The starting design was a 126-residue nanobody directed against the sulfurtransferase TusD of Pseudidiomarina aestuarii. Residues are numbered sequentially along each chain, not by an antibody scheme.

Target sequence: MAALVLALHQSLDEGVPLQQSSLLAYHYAQAALLSGHQILQVFFYQDAVQLARCDLHDPLLKTTQQLWQQLAQQHDFDLVYCATIAEREFGLQREDIAVGFIGAGVTEFAQAAARANRVLQF

Starting nanobody: QVQLQESGGGLVQAGGSLRLSCAASGSTLSIYAVGWYRQAPGKEREFVAGILRGGLAFYADSVKGRFTISRDNAKNTVYLQMNSLKPEDTAVYYCAVIRGGGEIYDGRDPSEYDYWGQGTQVTVSS

The nanobody's CDR3 lay along a target strand, pairing its backbone with Phe101 and Gly103, while its Glu112 and Asp114 formed salt bridges with the target's Arg94. CDR2 hydrogen-bonded to the target's Asp78 and reached the helix bearing Gln111 and Arg115, and CDR1 rested against the target's Ile102. All structures and shifts in binding described here were computed, and none was checked by experiment. Every change was made in the nanobody, and each candidate was compared with the current lead, initially the starting design.

## Candidate 1

L29I+G101D+D106E altered Leu29, which grazed the target's Gln73, and Gly101 and Asp106, whose backbones bonded to its Phe101 and Glu108, respectively. The candidate was predicted to bind far worse and was dropped. No reliable pose emerged. Aspartate may have crowded the backbone pairing, although no change was isolated.

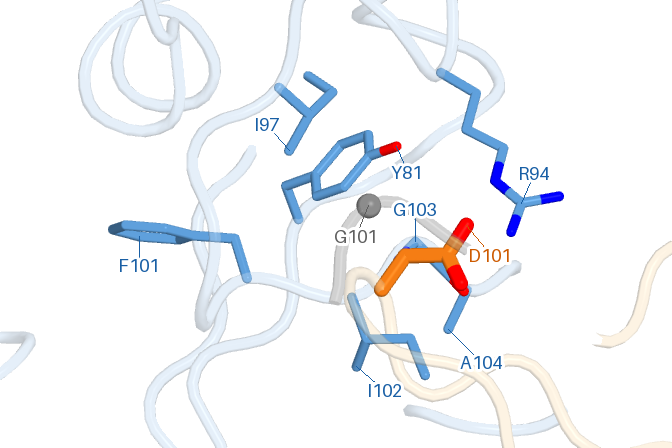
G101D overlaid on the earlier pose near Phe101 and Gly103, with the old side chain gray, the new one orange and target residues blue. These views use one predicted model apiece and draw its polar contacts as dashes; some don't hold up in repeat predictions, and the text doesn't count them.

## Candidate 2

G54E+G101F replaced the glycines bonded to the target's Asp78 and Phe101. The calculation strongly disfavored the pair, and it was discarded. The binder could not be placed with confidence, perhaps because glutamate repelled Asp78 or phenylalanine lacked room.

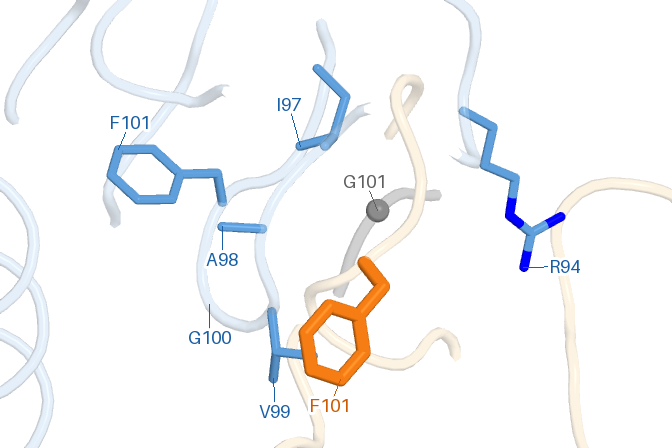
G101F overlaid on the earlier pose near the target's Arg94, Ile97 and Phe101.

## Candidate 3

In CDR1, S30D+A33S changed residues that only brushed the target's Val99 and Ile102, respectively. This was expected to reduce affinity sharply, so the starting design remained the lead. No dependable pose was found, and the faint original contacts do not explain so large an effect.

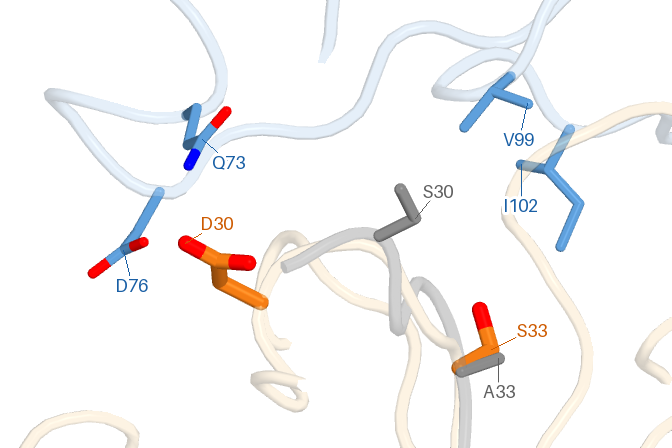
S30D+A33S overlaid on the earlier pose near the target's Asp76, Val99 and Ile102.

## Candidate 4

G100R added a long, basic side chain at a CDR3 position that had scarcely met the target's Gly100 and Phe101. The modelled interaction got stronger, and this became the current lead. Arg100 lay against the target's Ile97, Ala98 and Val99, bonding to the Ile97 backbone through its side chain and to Arg94 through its own backbone. The binder's Arg99 also paired with the target's Gly100. Arginine probably suited this loop by combining a nonpolar stem with a hydrogen-bond-donating tip.

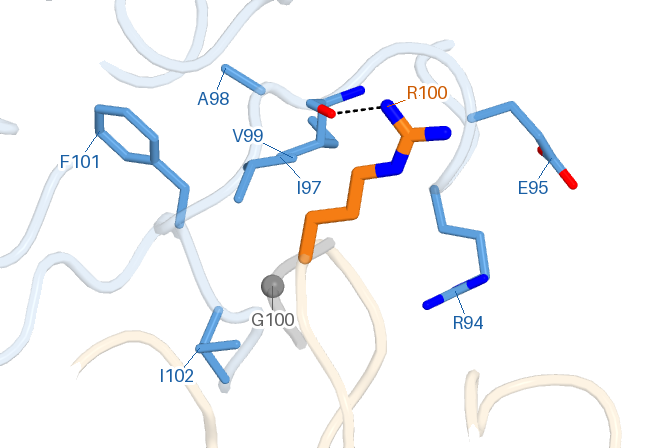
G100R beside the target's Arg94, Ile97, Ala98 and Val99.

## Candidate 5

R100M exchanged that arginine, with its packing and its bonds to the target's Arg94 and Ile97, for methionine. Binding was predicted to weaken greatly, and arginine was kept. The pose shifted, and Met100 made only glancing contact with the target's Val99. A long nonpolar chain without a hydrogen-bond donor seemed insufficient.

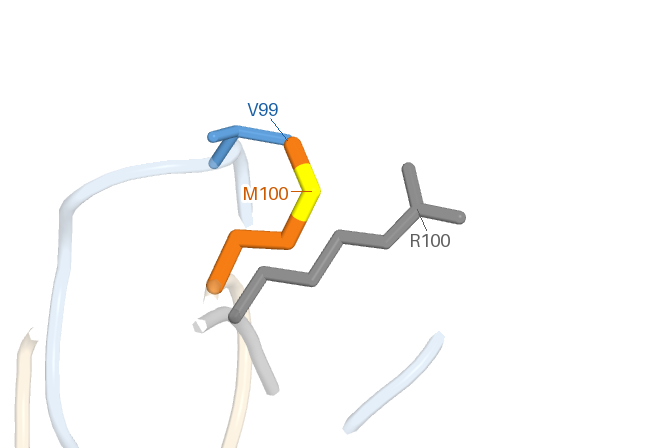
R100M near the target's Val99, with the old binder overlaid on the new pose.

## Candidate 6

L56M changed a CDR2 leucine that rested on the target's Ala112 and Arg115. Predicted binding was essentially unchanged, and the lead stood. Met56 kept those contacts and added Gln111, suggesting that this helix surface accepted either aliphatic side chain.

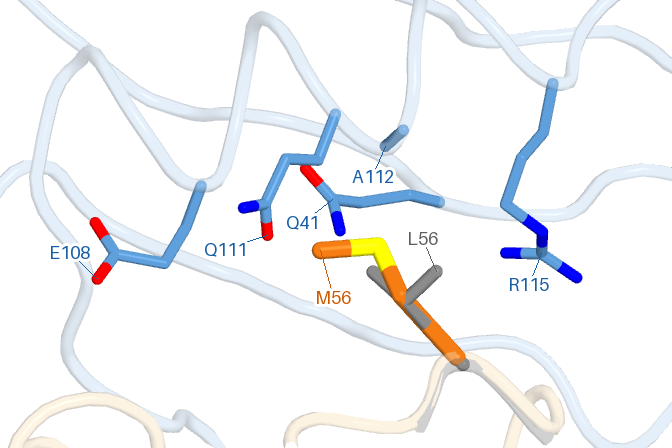
L56M beside the target's Gln111, Ala112 and Arg115.

## Candidate 7

Y32T+E112Q replaced Tyr32, which by then had no steady contact, and Glu112, whose backbone bonded to the target's Arg94. The pair was expected to enhance affinity, and both changes were carried forward. Thr32 settled against the target's Gly100 and Ile102, Gln112 retained the backbone bond, and the binder's Leu29 gained one to Gln73. The smaller threonine may have let CDR1 sit closer, but the two contributions were not separated.

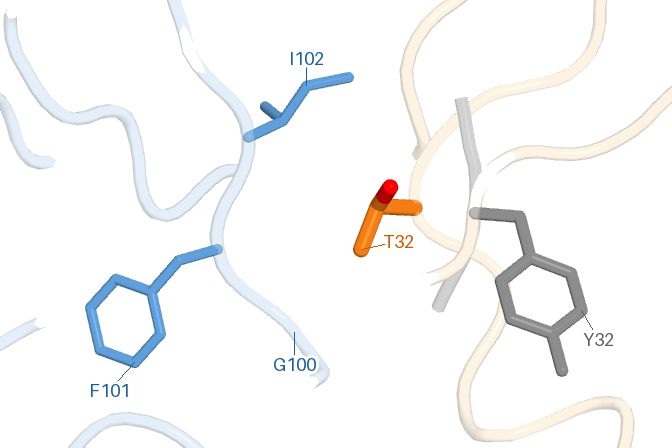
Y32T beside the target's Gly100, Phe101 and Ile102.

## Candidate 8

R100E+D114E reversed the charge of the arginine lying along the target's Ile97 to Val99 and lengthened the aspartate salt-bridged to its Arg94. The candidate was predicted to bind worse and was set aside. In a shifted pose, Glu100 bonded to the target's Gln73 instead, and Glu114 had no lasting partner. Losing either original attachment could account for the result.

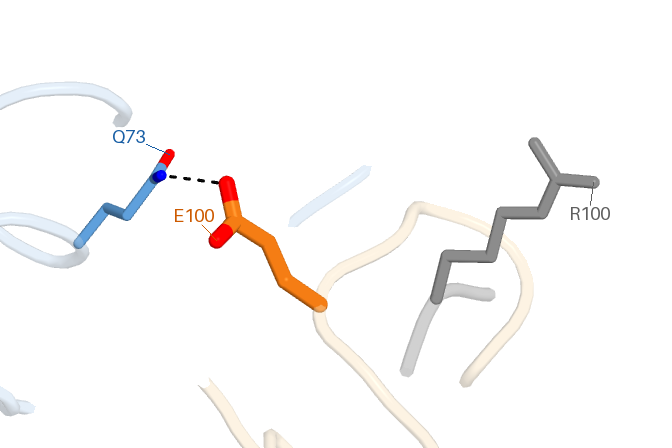
R100E near the target's Gln73, with the old binder overlaid on the new pose.

## Candidate 9

R53T+R100D removed Arg53, which formed a salt bridge with the target's Asp76 and a backbone bond to Asp78, together with Arg100, which held its Arg94 to Val99 segment. The modelled interaction became far weaker, and neither change was kept. No credible pose remained, plausibly because both loops lost an anchoring side chain.

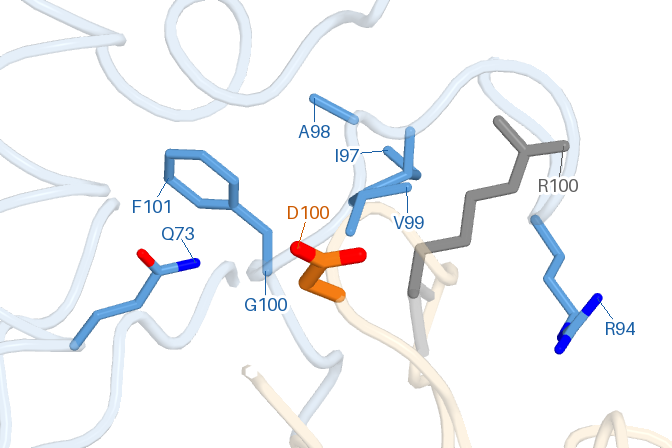
R100D overlaid on the earlier pose near the target's Arg94, Ile97 and Val99.

## Candidate 10

T32G+L56Y+R100Q altered Thr32, on the target's Gly100 and Ile102; Leu56, on its Arg115; and Arg100, along its Ile97 to Val99. The calculation disfavored the combination, leaving the lead in place. Gly32 hardly reached the target, and Tyr56 traded its packing for a hydrogen bond to Gln111. Gln100 preserved arginine's hydrogen bonds but packed only against Val99. Reduced packing across these positions was a likely cause.

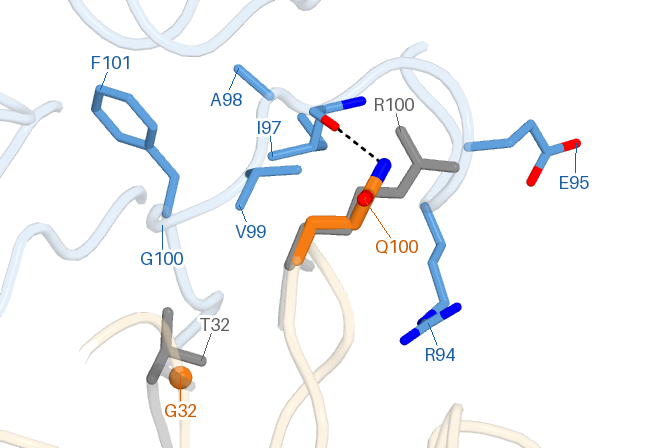
R100Q and T32G near the target's Arg94, Ile97, Val99 and Gly100.

## Candidate 11

Y105R replaced a CDR3 tyrosine lying against the target's Ala104 and Glu108. Little difference in affinity was expected, and the change was not adopted. Arg105 formed a salt bridge with Glu108 but lost contact with Ala104, so the gain and loss may have cancelled.

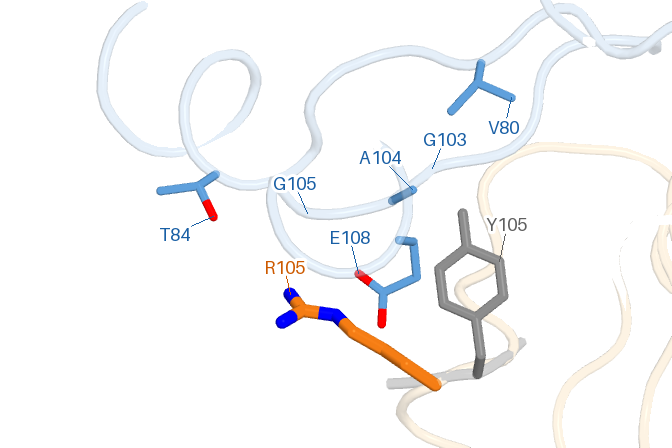
Y105R beside the target's Ala104 and Glu108.

## Candidate 12

G101H+E103D changed the glycine paired with the target's Phe101 and shortened a glutamate resting on its Ala83 and Gly103. The candidate was predicted to bind much worse and went no further. His101 lost the pairing and lay against the target's Val99, while Asp103 bonded to Gly103 and formed a salt bridge with Arg94. The binder's residues 99 and 100 lost their hydrogen bonds, suggesting that the loop had slipped out of register.

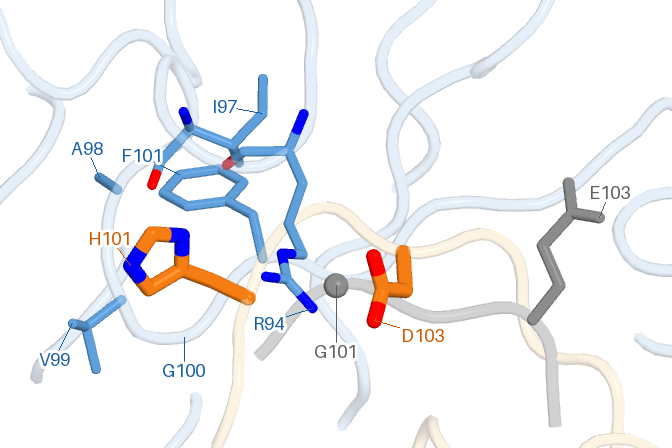
E103D and G101H near the target's Arg94, Val99 and Phe101, with the old binder overlaid on the new pose.

## Candidate 13

F58H+R99E+E103D altered Phe58, which skimmed the target's Gln111; Arg99, which touched its Val99 and paired with Gly100; and Glu103, on its Ala83 and Gly103. The set was predicted to strengthen binding and became the current lead. His58 made no steady contact, Glu99 kept arginine's contacts, and Asp103 stayed on Gly103, although near the like-charged target Glu108. The binder's Thr28 and Thr32 gained hydrogen bonds to Gln73 and the Gly100 backbone, respectively, and its Ile98 met Ile102. The benefit may therefore have been indirect, and no single change could be credited.

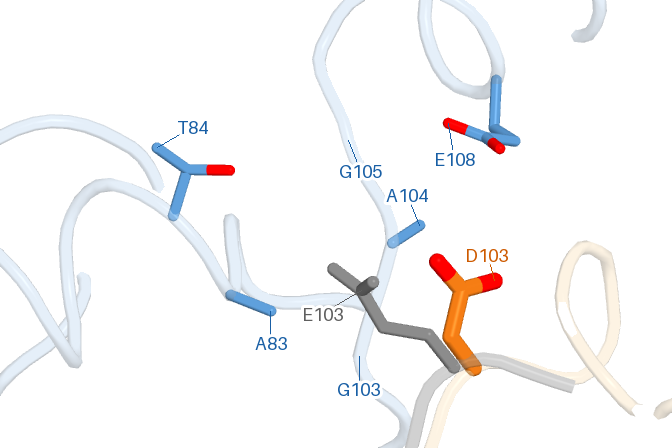
E103D beside the target's Ala83, Gly103 and Glu108.

## Candidate 14

G101R alone replaced the glycine whose backbone now paired with the target's Phe101 and Gly103. It was strongly disfavored by the calculation, and glycine stayed. No trustworthy pose was obtained. As every candidate that replaced Gly101 fared poorly, the pairing probably required glycine's small size or backbone flexibility.

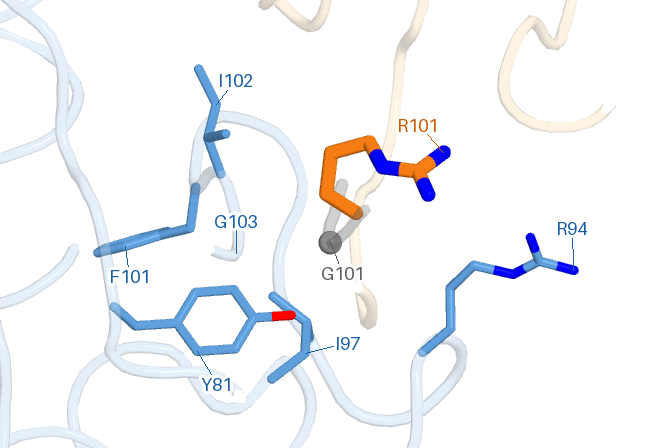
G101R near the target's Tyr81, Phe101 and Gly103.

## Candidate 15

D114F put an aromatic ring in place of the aspartate salt-bridged to the target's Arg94. The modelled interaction got weaker, so aspartate was retained. Phe114 packed against Arg94, but the binder's Arg100 and Thr32 lost their bonds to Arg94 and Gly100, respectively. The charge pair may have steadied the surrounding interface in a way that packing could not.

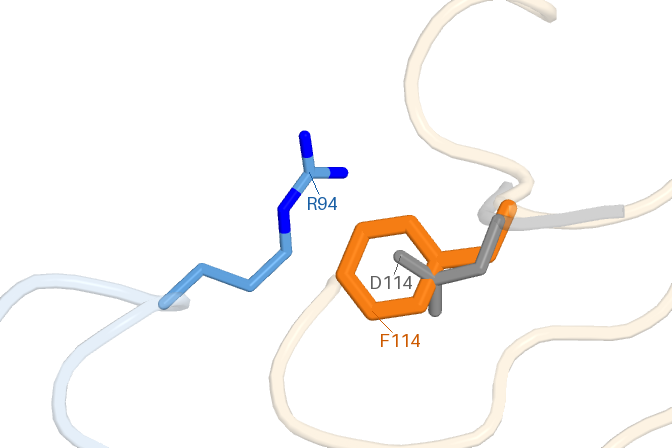
D114F beside the target's Arg94.

## Candidate 16

G54P+G102K replaced glycines whose backbones bonded to the target's Asp78 and Gly103, respectively. A large loss of affinity was expected, and the lead was unchanged. The binder found no well-defined pose. Proline cannot donate a backbone hydrogen bond and lysine may have crowded the strand, so either could have been responsible.

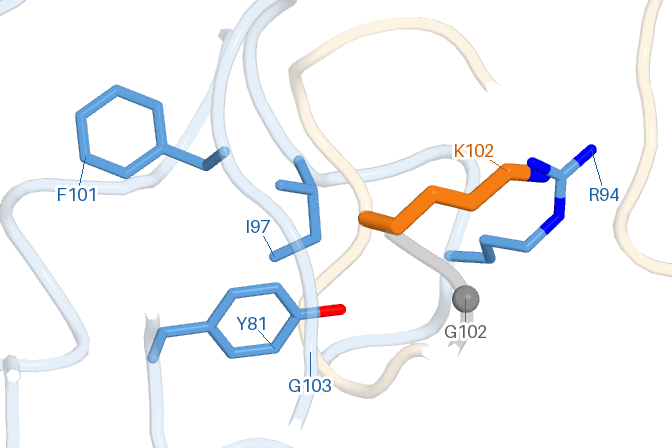
G102K overlaid on the earlier pose near the target's Tyr81, Phe101 and Gly103.

## Final design and target preferences

The best design was candidate 13, carrying Y32T+F58H+R99E+G100R+E103D+E112Q. It was predicted to bind far better than the starting design, with a confidently modelled interface.

Final nanobody: QVQLQESGGGLVQAGGSLRLSCAASGSTLSITAVGWYRQAPGKEREFVAGILRGGLAHYADSVKGRFTISRDNAKNTVYLQMNSLKPEDTAVYYCAVIERGGDIYDGRDPSQYDYWGQGTQVTVSS

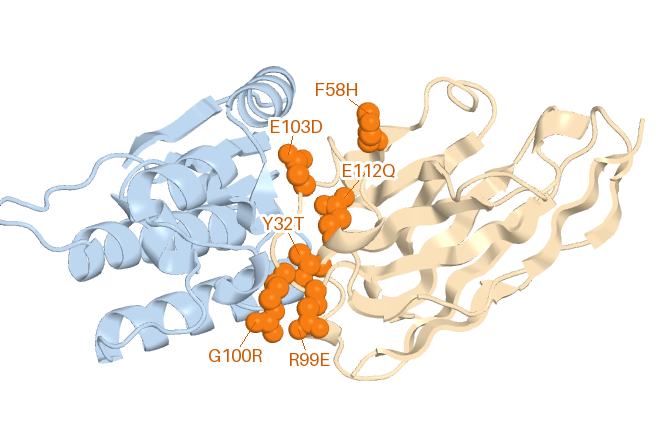
The final complex, with the target pale blue, the binder pale orange and side chains that differ from the start shown as orange spheres.

The predictions favored a binder whose CDR3 backbone paired with the target from Gly100 to Gly103, with glycine at binder position 101 and probably at 102. Beside that stretch, they favored arginine at binder position 100, to cover the target's Ile97 to Val99 and bond to the loop's backbone, and aspartate at 114, to pair with the target's Arg94.

Around this core, the best models kept the binder's Arg53 and Gly54 at the target's Asp76 and Asp78, a small polar threonine at binder position 32 against the target's Gly100, and aliphatic Leu52 and Ile98 over its Ile102. The evidence for these was less direct, since they were changed only in combinations or not at all. Binder positions 56 and 105 accepted methionine and arginine without predicted gain. The calculations argued against side chains at binder position 101, a purely nonpolar or acidic residue at 100, and giving up the salt bridge to the target's Arg94.